User: The target is hydrogenase maturation protease from Oscillatoria sp. FACHB-1407, and the starting binder is a nanobody.
Target sequence: MNVNTVNQTILVIGYGNSLRGDDGVGPHIASHVATWKIPHVEAIAVQQLTPDLAERLIEVDLVIFVDANLTHTKTVQVCPITISDSGMVTGHWCEPSILLAITQALYGHHPKAWWVTVPGSNFDLGETFSALIQQEINVALEAIHHLIQTARTTLYMKLE
Starting binder sequence: QVQLVESGGGLVQAGASLRLSCAASGSTDDNGLFVLGWYRQAPGKQRELVAAILLHGGKKNYADSVKGRFTISRDRAKNMVYLQMNSLKPEDTAVYYCNFKELSVTNPDDSWGQGTQVTVSS

Here is the predicted structure of the unmutated complex.
Amino acid sequence: MNVNTVNQTILVIGYGNSLRGDDGVGPHIASHVATWKIPHVEAIAVQQLTPDLAERLIEVDLVIFVDANLTHTKTVQVCPITISDSGMVTGHWCEPSILLAITQALYGHHPKAWWVTVPGSNFDLGETFSALIQQEINVALEAIHHLIQTARTTLYMKLE
Amino acid sequence: QVQLVESGGGLVQAGASLRLSCAASGSTDDNGLFVLGWYRQAPGKQRELVAAILLHGGKKNYADSVKGRFTISRDRAKNMVYLQMNSLKPEDTAVYYCNFKELSVTNPDDSWGQGTQVTVSS
């Protein structure tokens, strides 16, 4: 096997409103990931995804978006985000997809991207998490850790 | 929906300036996310991004090969986008294309003009 470099850079973006119950889970998870101190991994917490984040996306090889979602599913979902070479959204639309499309259209490239959603049930004003989302936070953290490890391991396993 | 017409190309000597114009016509959603870009394609090469502007907020990006020499701008009142090209080099010789992208889920658009030739002689 040929050894590739180990300088993959990874950005985790947790987004949502921490003052709206389970909508704060994205920022909460990003703060937890930041405590892992994994080399070349950065985690940030934001209230919402804004177009100016595109400048951060061009600096990394992989981005993982994390938020809460009011869905009928009861489990953490982990989805790749794809856009076409022309910068148009393909497949399932999501808010991170638009940011990735802006990045491609404005800068001509974009990182590989994943969207991790944590099922929530309470978005009322408040800073506490529901019992449902508390259970799923640990599942999301394990999924994010796996994505990071897979990205680092896959780089080592490439063949010529 | 959006129709794009480029103008302003031509033959110039190295060191000269040109200003390309792109007139956009058709319906646009004022609340949409729009990126306007200039691309170029030299003979035997792939089309490359030269400059882009995100209309809401005005963020701009330039290819490294043109930074400091080219400027993208817009005139909202005239529905025009410009590419000011200063200190032109023979390497800038290409067909230049205006591009409009609407990044809406409900009404996406990826429109291109027909292109305008820029030729820079030494």
Residues are numbered sequentially along each chain. The structures and binding effects discussed here are all computed, not measured in a laboratory. Is binding to the target preserved in the I53P+L103Y mutant?

Reply: No, it's predicted to be greatly reduced, so the starting design remains the parent. L103, in CDR3, packs against the target's A101 and I102, while I53, in CDR2, only grazes the target's L106. With both changes, the model can no longer place the binder with confidence, so there are no new contacts to read. One plausible reason is that tyrosine is too bulky and polar for the spot where L103 sits, but proline at 53 could be at fault instead.

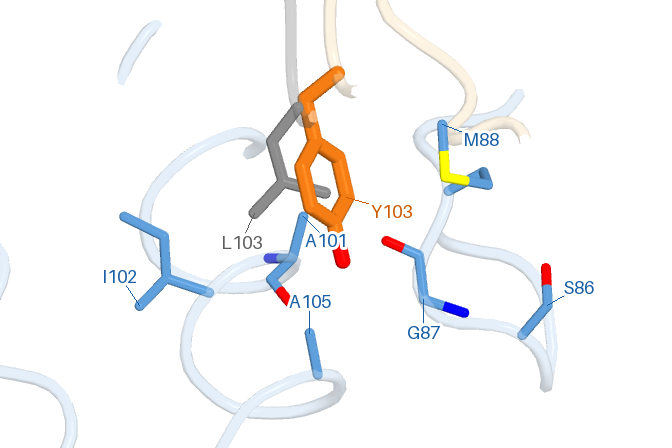
L103Y in close-up, laid onto the parent's pose, with the old side chain in gray, the new one in orange and target residues, including M88, A101, I102 and A105, in blue. Only one of the repeated predictions is pictured each time, with dashes for its possible hydrogen bonds; only those that persist from model to model count as bonds in the text.

User: Could V35Y+D110H weaken the interaction with the target?

Reply: Yes, the predicted loss is large, and the parent stays as it was. V35 is a CDR1 residue resting on the target's A105. D110, late in CDR3, has only slight contact with the target's S86 and M88. The mutant has no reliable predicted pose. Tyrosine is much larger than valine, so crowding near A105 is a reasonable suspicion, though D110H changes at the same time and can't be cleared.

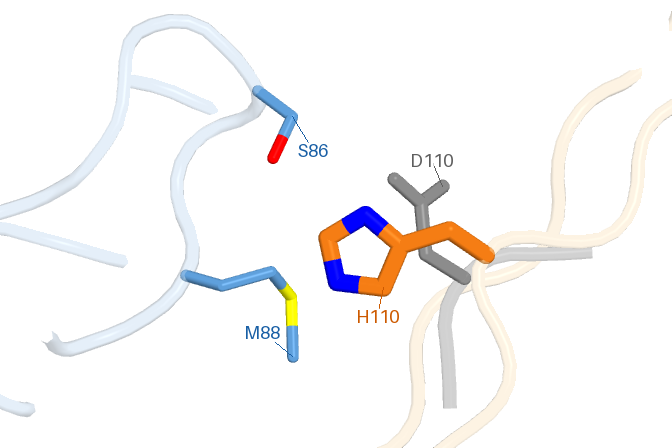
D110H in close-up, laid onto the parent's pose, with the target's S86 and M88.

User: I only have budget for variants that improve binding. Does I53V+L103A qualify?

Reply: It doesn't; predicted binding goes down sharply. The parent keeps I53 and L103. Here L103 is cut back to alanine, which has far less greasy surface to offer the target's A101 and I102, and that may be what hurts. I53V is a mild trim at a position that only brushes L106 on the target. Again the model finds no dependable pose, so the two effects can't be separated.

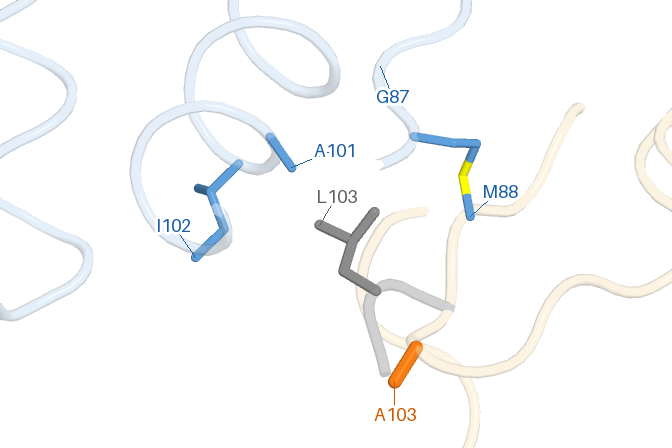
L103A in close-up, laid onto the parent's pose, near the target's M88, A101 and I102.

User: Which direction does the affinity for the target move with D30P+D109L?

Reply: Nowhere, by prediction; it stays about level, and neither change is carried forward. D30 in CDR1 has no steady contact with the target, and proline there makes none either. D109 in CDR3 just skims the target's M88, and leucine loses even that. With so little contact at stake, a flat result is what one would expect.

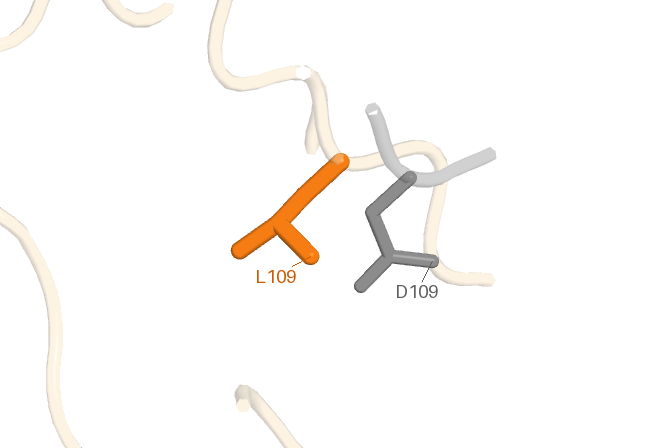
D109L in close-up, with no target residue close enough to be drawn.

User: Is binding preserved in the A52K+E102N mutant?

Reply: No, it's predicted to be far weaker, and the parent is unchanged. A52 is a small CDR2 residue packed on the target's L106. E102, in CDR3, has a faint contact with M88 of the target. The mutant gives no trustworthy pose. Lysine puts a long, charged side chain where a small greasy one faced a leucine, which probably suits that spot poorly, but E102N may contribute.

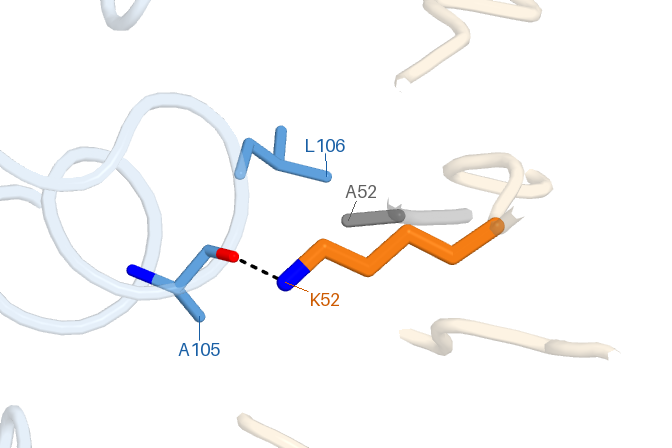
A52K in close-up, with the target's A105 and L106.

User: Could V35E+P108I weaken the interaction?

Reply: Yes, it's expected to weaken it severely, so the parent still has V35 and P108. In the parent, V35 packs on the target's A105, and P108 in CDR3 lightly touches the target's M88. Both contacts become unreadable because the predicted pose falls apart. A negative charge facing a greasy alanine is a likely problem, although this mutant alone doesn't rule out P108I.

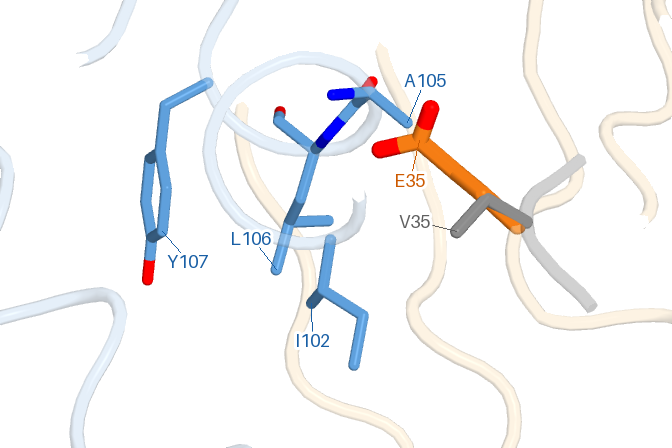
V35E in close-up, laid onto the parent's pose, with the target's I102, A105, L106 and Y107.

User: I can only pay for improvements. Does K59M+V105S qualify?

Reply: It qualifies; predicted binding goes up, and both changes carry forward into a new parent. K59, in CDR2, forms a salt bridge with the target's E55 and also packs on E55 and L106. M59 gives up the salt bridge but packs on P51, D52, E55 and L106. In CDR3, V105 packs on the target's W93 and I98, while S105 keeps only W93. Nearby, L103 gains packing on M88. Methionine's long, uncharged side chain may make better use of this surface than lysine does, but the pair was changed together, so the gain can't be assigned to either one.

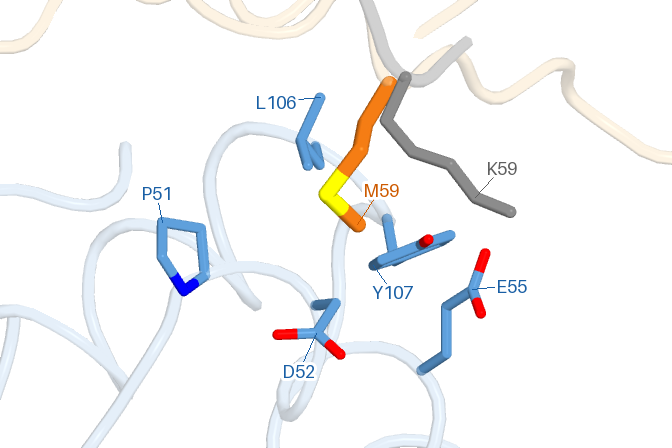
K59M in close-up, with the target's P51, D52, E55, L106 and Y107.

User: From that new parent, which direction does the affinity move with L33Y+L103I?

Reply: Upward, by prediction, and this mutant becomes the parent. L33, in CDR1, packs on the target's I102; Y33 packs there and also on P51 and I98. In CDR3, L103 touches M88, A101 and I102, whereas I103 gives up M88 and picks up I98. Elsewhere, L54 gains packing on I102 and P108 gains packing on M88. There is a cost: K101 loses a hydrogen bond to the backbone of S86 and its packing on M88. Tyrosine's larger aromatic ring may explain the wider reach at 33, but the benefit belongs to the pair.

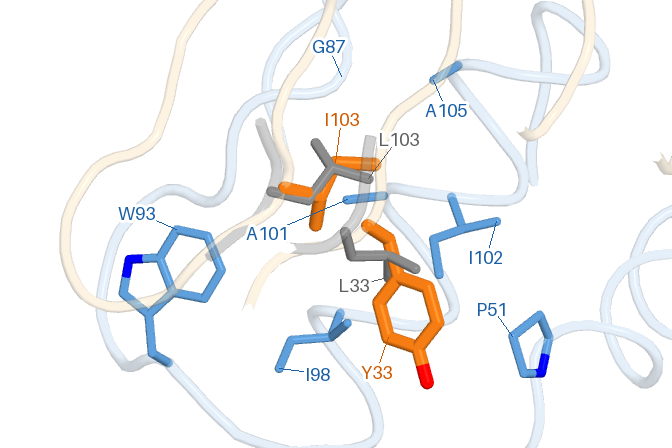
L33Y and L103I in close-up, with the target's P51, I98, A101 and I102 among the residues shown.

User: Is binding to the target preserved in the D29F+K101N mutant?

Reply: No, it's predicted to be much reduced, and the parent keeps D29 and K101. The contacts don't explain why. Position 29, in CDR1, has no steady contact with the target before or after. At 101 in CDR3, lysine packs on the target's A105; asparagine still does, and adds a hydrogen bond to the backbone of S86. On paper that looks like a small gain, which is a useful warning against judging a mutant by counting its contacts.

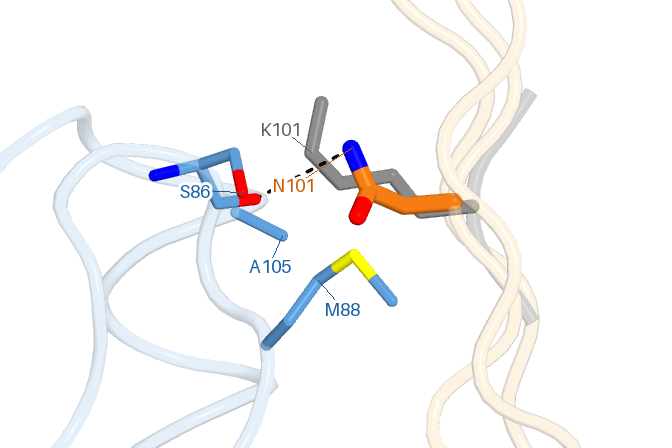
K101N in close-up, with the target's S86, M88 and A105.

User: Could V35P+S105D weaken the interaction with the target?

Reply: Yes, strongly, according to the prediction, and the parent is retained. V35 rests on the target's A105 and S105 packs on W93. With proline and aspartate in their places, no pose can be trusted. The aspartate would bring a negative charge up to an aromatic surface, which could be unfavorable, but proline at 35 is an equally open suspect.

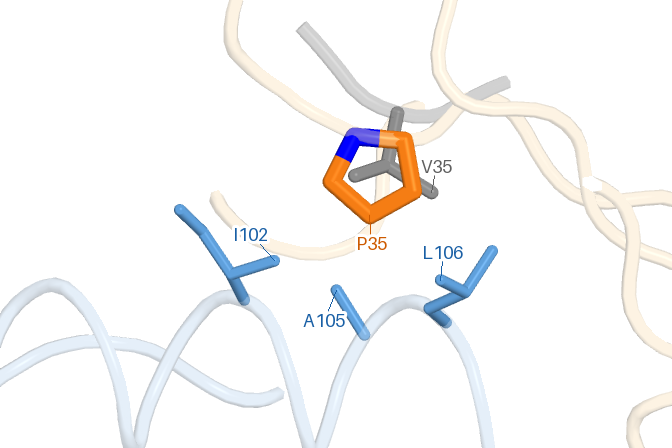
V35P in close-up, laid onto the parent's pose, with the target's I102, A105 and L106.

User: My budget only covers better binders. Does S104V+D109E qualify?

Reply: It doesn't; predicted binding is flat, so the parent stays. S104 in CDR3 merely grazes W93 on the target, while V104 packs on both W93 and I98. D109E keeps the same faint touch on M88. Against the gain at 104, L49 in the framework loses its packing on the target's Y107, and I103 loses I98. The new greasy contact may simply be offset by those losses.

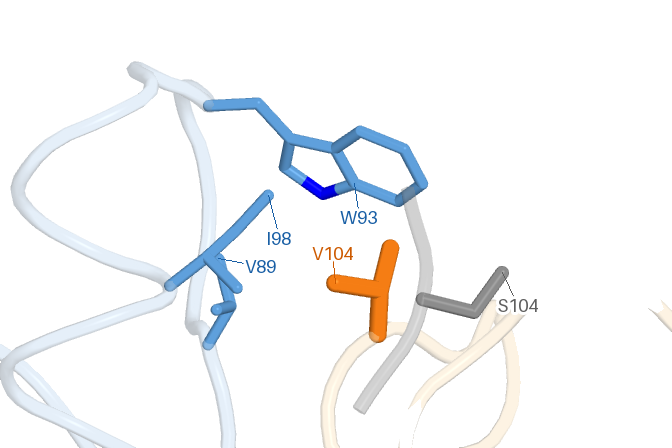
S104V in close-up, with the target's V89, W93 and I98.

User: Which direction does the affinity move with M59F+S105G?

Reply: Downward, and by a large predicted margin; M59 and S105 stay in the parent. M59 packs on the target's P51, D52, E55 and L106, but F59 holds on to D52 alone. G105 has no steady contact, so the packing on W93 disappears. L49 also loses Y107, and P108 loses M88. Phenylalanine is greasy too, so greasiness alone doesn't seem to be enough at 59; its rigid ring may fit less well than flexible methionine. The loss at 105 could matter just as much.

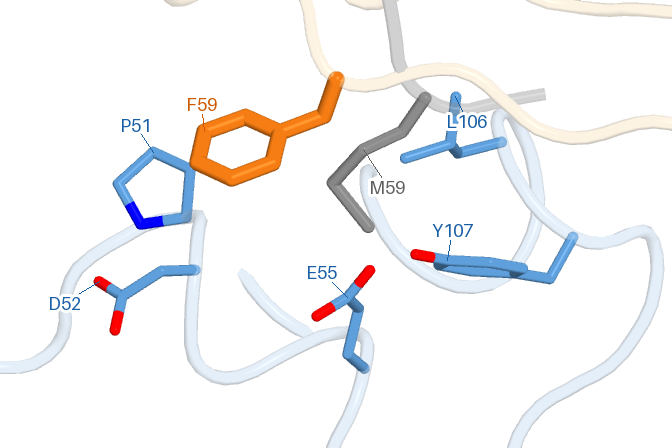
M59F in close-up, with the target's P51, D52, E55, L106 and Y107.

User: Is binding preserved in the A52D+I103T mutant?

Reply: No, the prediction is a steep loss, and neither change is kept. A52 packs on the target's L106, and I103 packs on I98, A101 and I102. The mutant has no pose the model is sure of. Both changes add polarity where the parent presents greasy side chains to greasy target residues, a likely mismatch, though the share due to each is unknown.

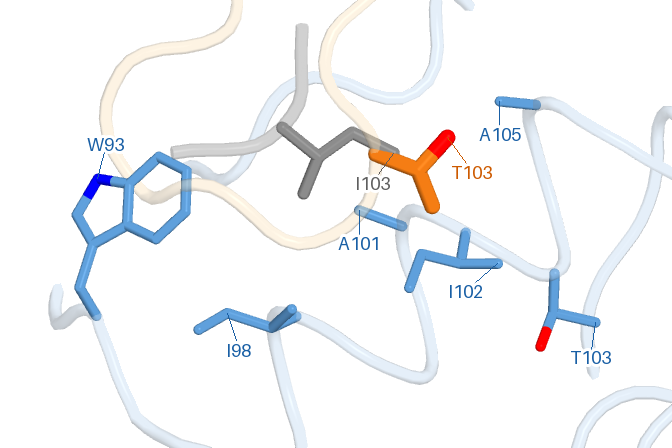
I103T in close-up, laid onto the parent's pose, with I98, A101 and I102 among the target residues shown.

User: Could N61L+P108V weaken the interaction?

Reply: Yes, it's predicted to weaken it drastically, so the parent is unchanged. N61, in CDR2, makes a hydrogen bond to the backbone of the target's L106 and packs on L106 and Y107. P108 packs on M88. No confident placement survives the two changes. Leucine's side chain can't hydrogen-bond, so losing that link is a plausible cause, but P108V is also in play here.

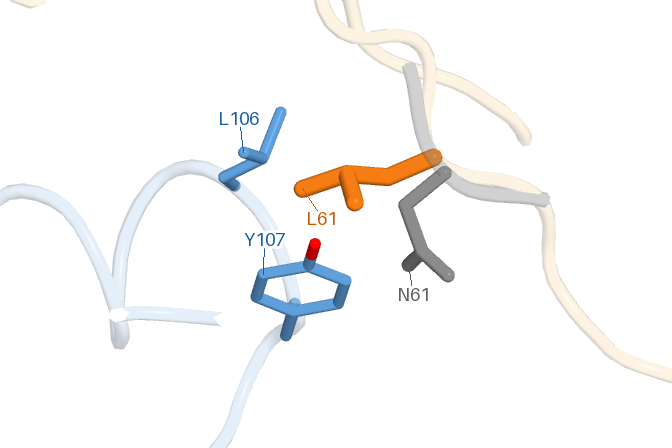
N61L in close-up, laid onto the parent's pose, with the target's L106 and Y107.

User: I'm only funding gains. Does I103V+D110L qualify?

Reply: It doesn't; predicted binding goes down, though less severely than in many of the mutants so far. The parent keeps I103 and D110. V103 still packs on the target's A101 and I102 but loses I98, perhaps because valine is slightly shorter than isoleucine. L110 loses the light touches on S86 and M88, and L49 comes away from Y107. The pairing leaves the main cause open.

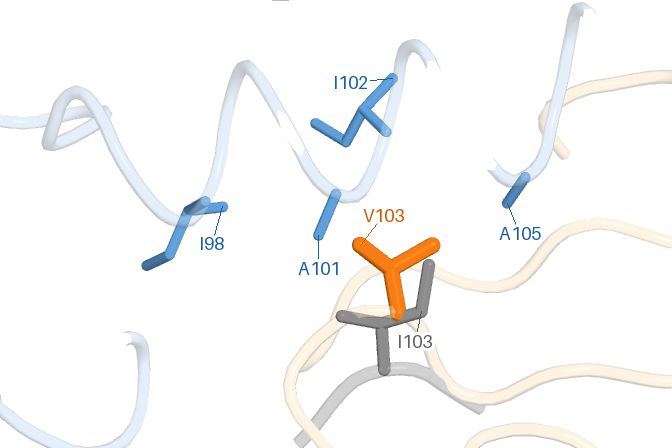
I103V in close-up, with the parent binder laid onto the new pose, near the target's I98, A101, I102 and A105.

User: Which direction does the affinity move with L54G+P108L?

Reply: Downward again, with a large predicted drop, and the parent holds. L54, in CDR2, packs on the target's P51, I102 and L106; G54 only skims L106. L108 does well locally, keeping M88 and adding W93. Even so, Y33 loses I98, L49 loses Y107 and S105 loses W93. Glycine has no side chain to fill the space leucine occupied, which probably outweighs the extra contact at 108.

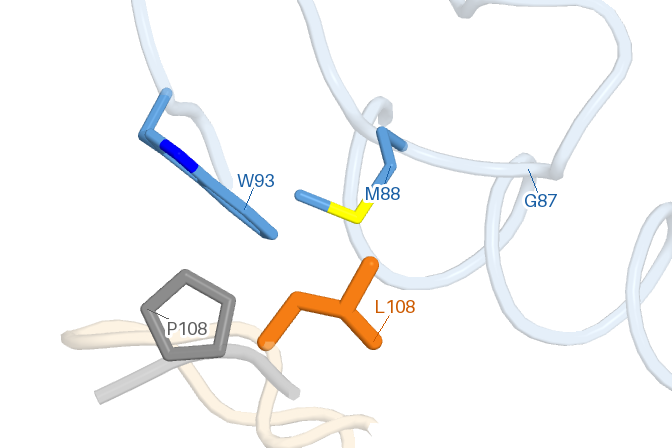
P108L in close-up, with the target's G87, M88 and W93.

User: Is binding to the target preserved in the M59H+N61L mutant?

Reply: No, it's predicted to be far weaker, and M59 and N61 remain in the parent. The whole binder shifts in its modelled pose. H59 packs on the target's P51 and hydrogen-bonds to D52, while L61 packs on P51, D52 and L106 but no longer bonds to the L106 backbone. Y39 now makes a hydrogen bond to that backbone, and L49 packs on L106. In exchange, Y33 loses P51 and I102, V35 loses A105, and the binder's D64 ends up near the target's E55. Two negative charges so close should repel, which may add to the penalty.

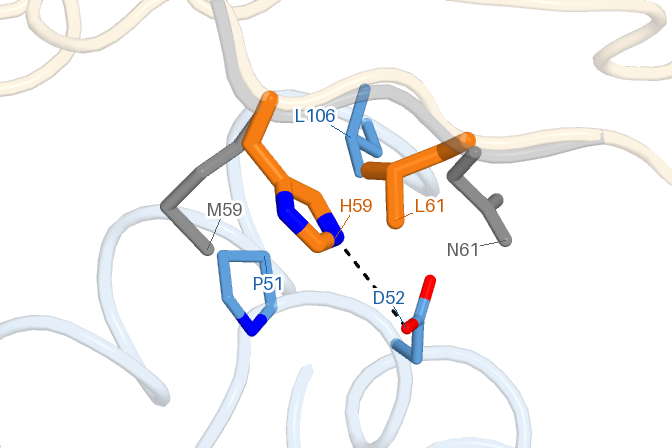
M59H and N61L in close-up, with the parent binder laid onto the new pose, near the target's P51, D52 and L106.

User: Could P108V+D110E weaken the interaction?

Reply: Unlikely; it's predicted to stay similar, and the parent is kept. V108 swaps packing on the target's M88 for packing on W93, while S105 loses its own contact with W93. E110 drops the faint touches D110 had on S86 and M88. One greasy contact seems to stand in for another. The result also bears on N61L+P108V: since P108V is tolerated here, N61L looks like the likelier culprit there.

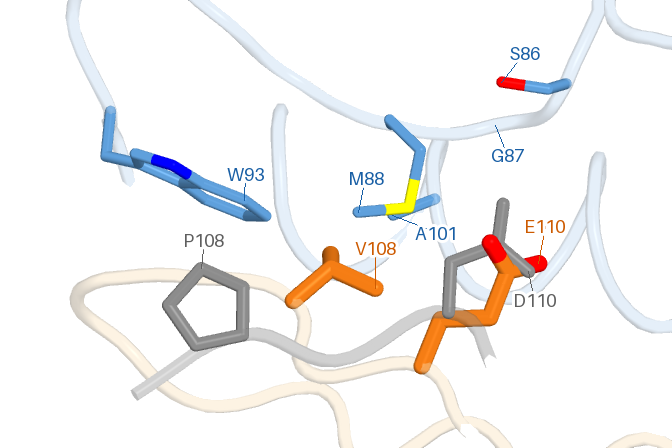
P108V and D110E in close-up, with S86, M88 and W93 among the target residues shown.

User: Which design is the best overall, then?

Reply: The parent that came out of L33Y+L103I. It carries four changes from the start, K59M, V105S, L33Y and L103I, and is predicted to bind far better than the starting design, with moderate confidence in the modelled interface.
Best design sequence: QVQLVESGGGLVQAGASLRLSCAASGSTDDNGYFVLGWYRQAPGKQRELVAAILLHGGMKNYADSVKGRFTISRDRAKNMVYLQMNSLKPEDTAVYYCNFKEISSTNPDDSWGQGTQVTVSS

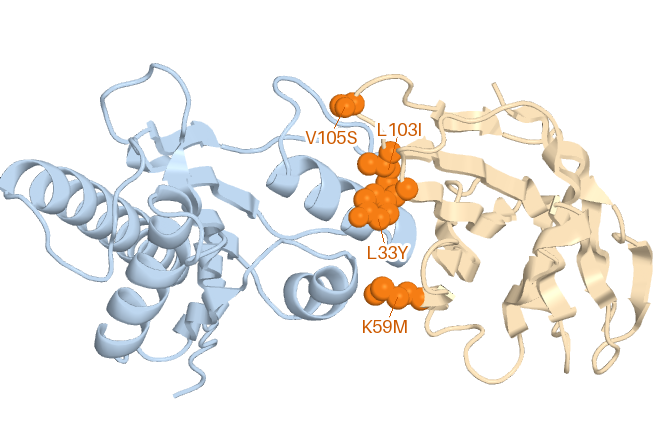
The whole complex of the best design, with the target in pale blue, the binder in pale orange and the side chains that differ from the start as orange spheres.

User: What does this target want from a binder?

Reply: The predictions favor a snug, mostly greasy surface against the target's I98, A101, I102, A105 and L106, with P51, M88, W93 and Y107 around them.

In CDR1, keep valine at 35: tyrosine, glutamate and proline all came with large losses, though each had a partner change. Tyrosine at 33 is favored, on the evidence of one improved pair.

In CDR2, keep 52 small and uncharged, since lysine and aspartate both appeared in failing mutants. Keep leucine at 54, where glycine gave up most of the contact. Methionine suits 59 better than phenylalanine or histidine appear to, and the salt bridge from lysine to E55 seems dispensable. Asparagine at 61 deserves protection: it bonds to the L106 backbone, and both mutants with leucine there fell sharply.

In CDR3, position 103 wants a mid-sized, branched greasy side chain. Isoleucine is in the best design and leucine served the earlier ones; valine came with a moderate loss, and alanine, threonine and tyrosine with large ones. Serine works at 105, while aspartate and glycine came with large losses. Leave K101 alone, even though the contacts don't say why.

The edges are more forgiving. D30P, S104V, D109L, D109E, P108V and D110E all appear in mutants predicted to hold level, so they are safer places to vary, but not obvious places to gain. Above all, avoid placing charge or excess bulk against the greasy center, and avoid emptying it. Most of these lessons come from paired changes, so they are leanings, not rules.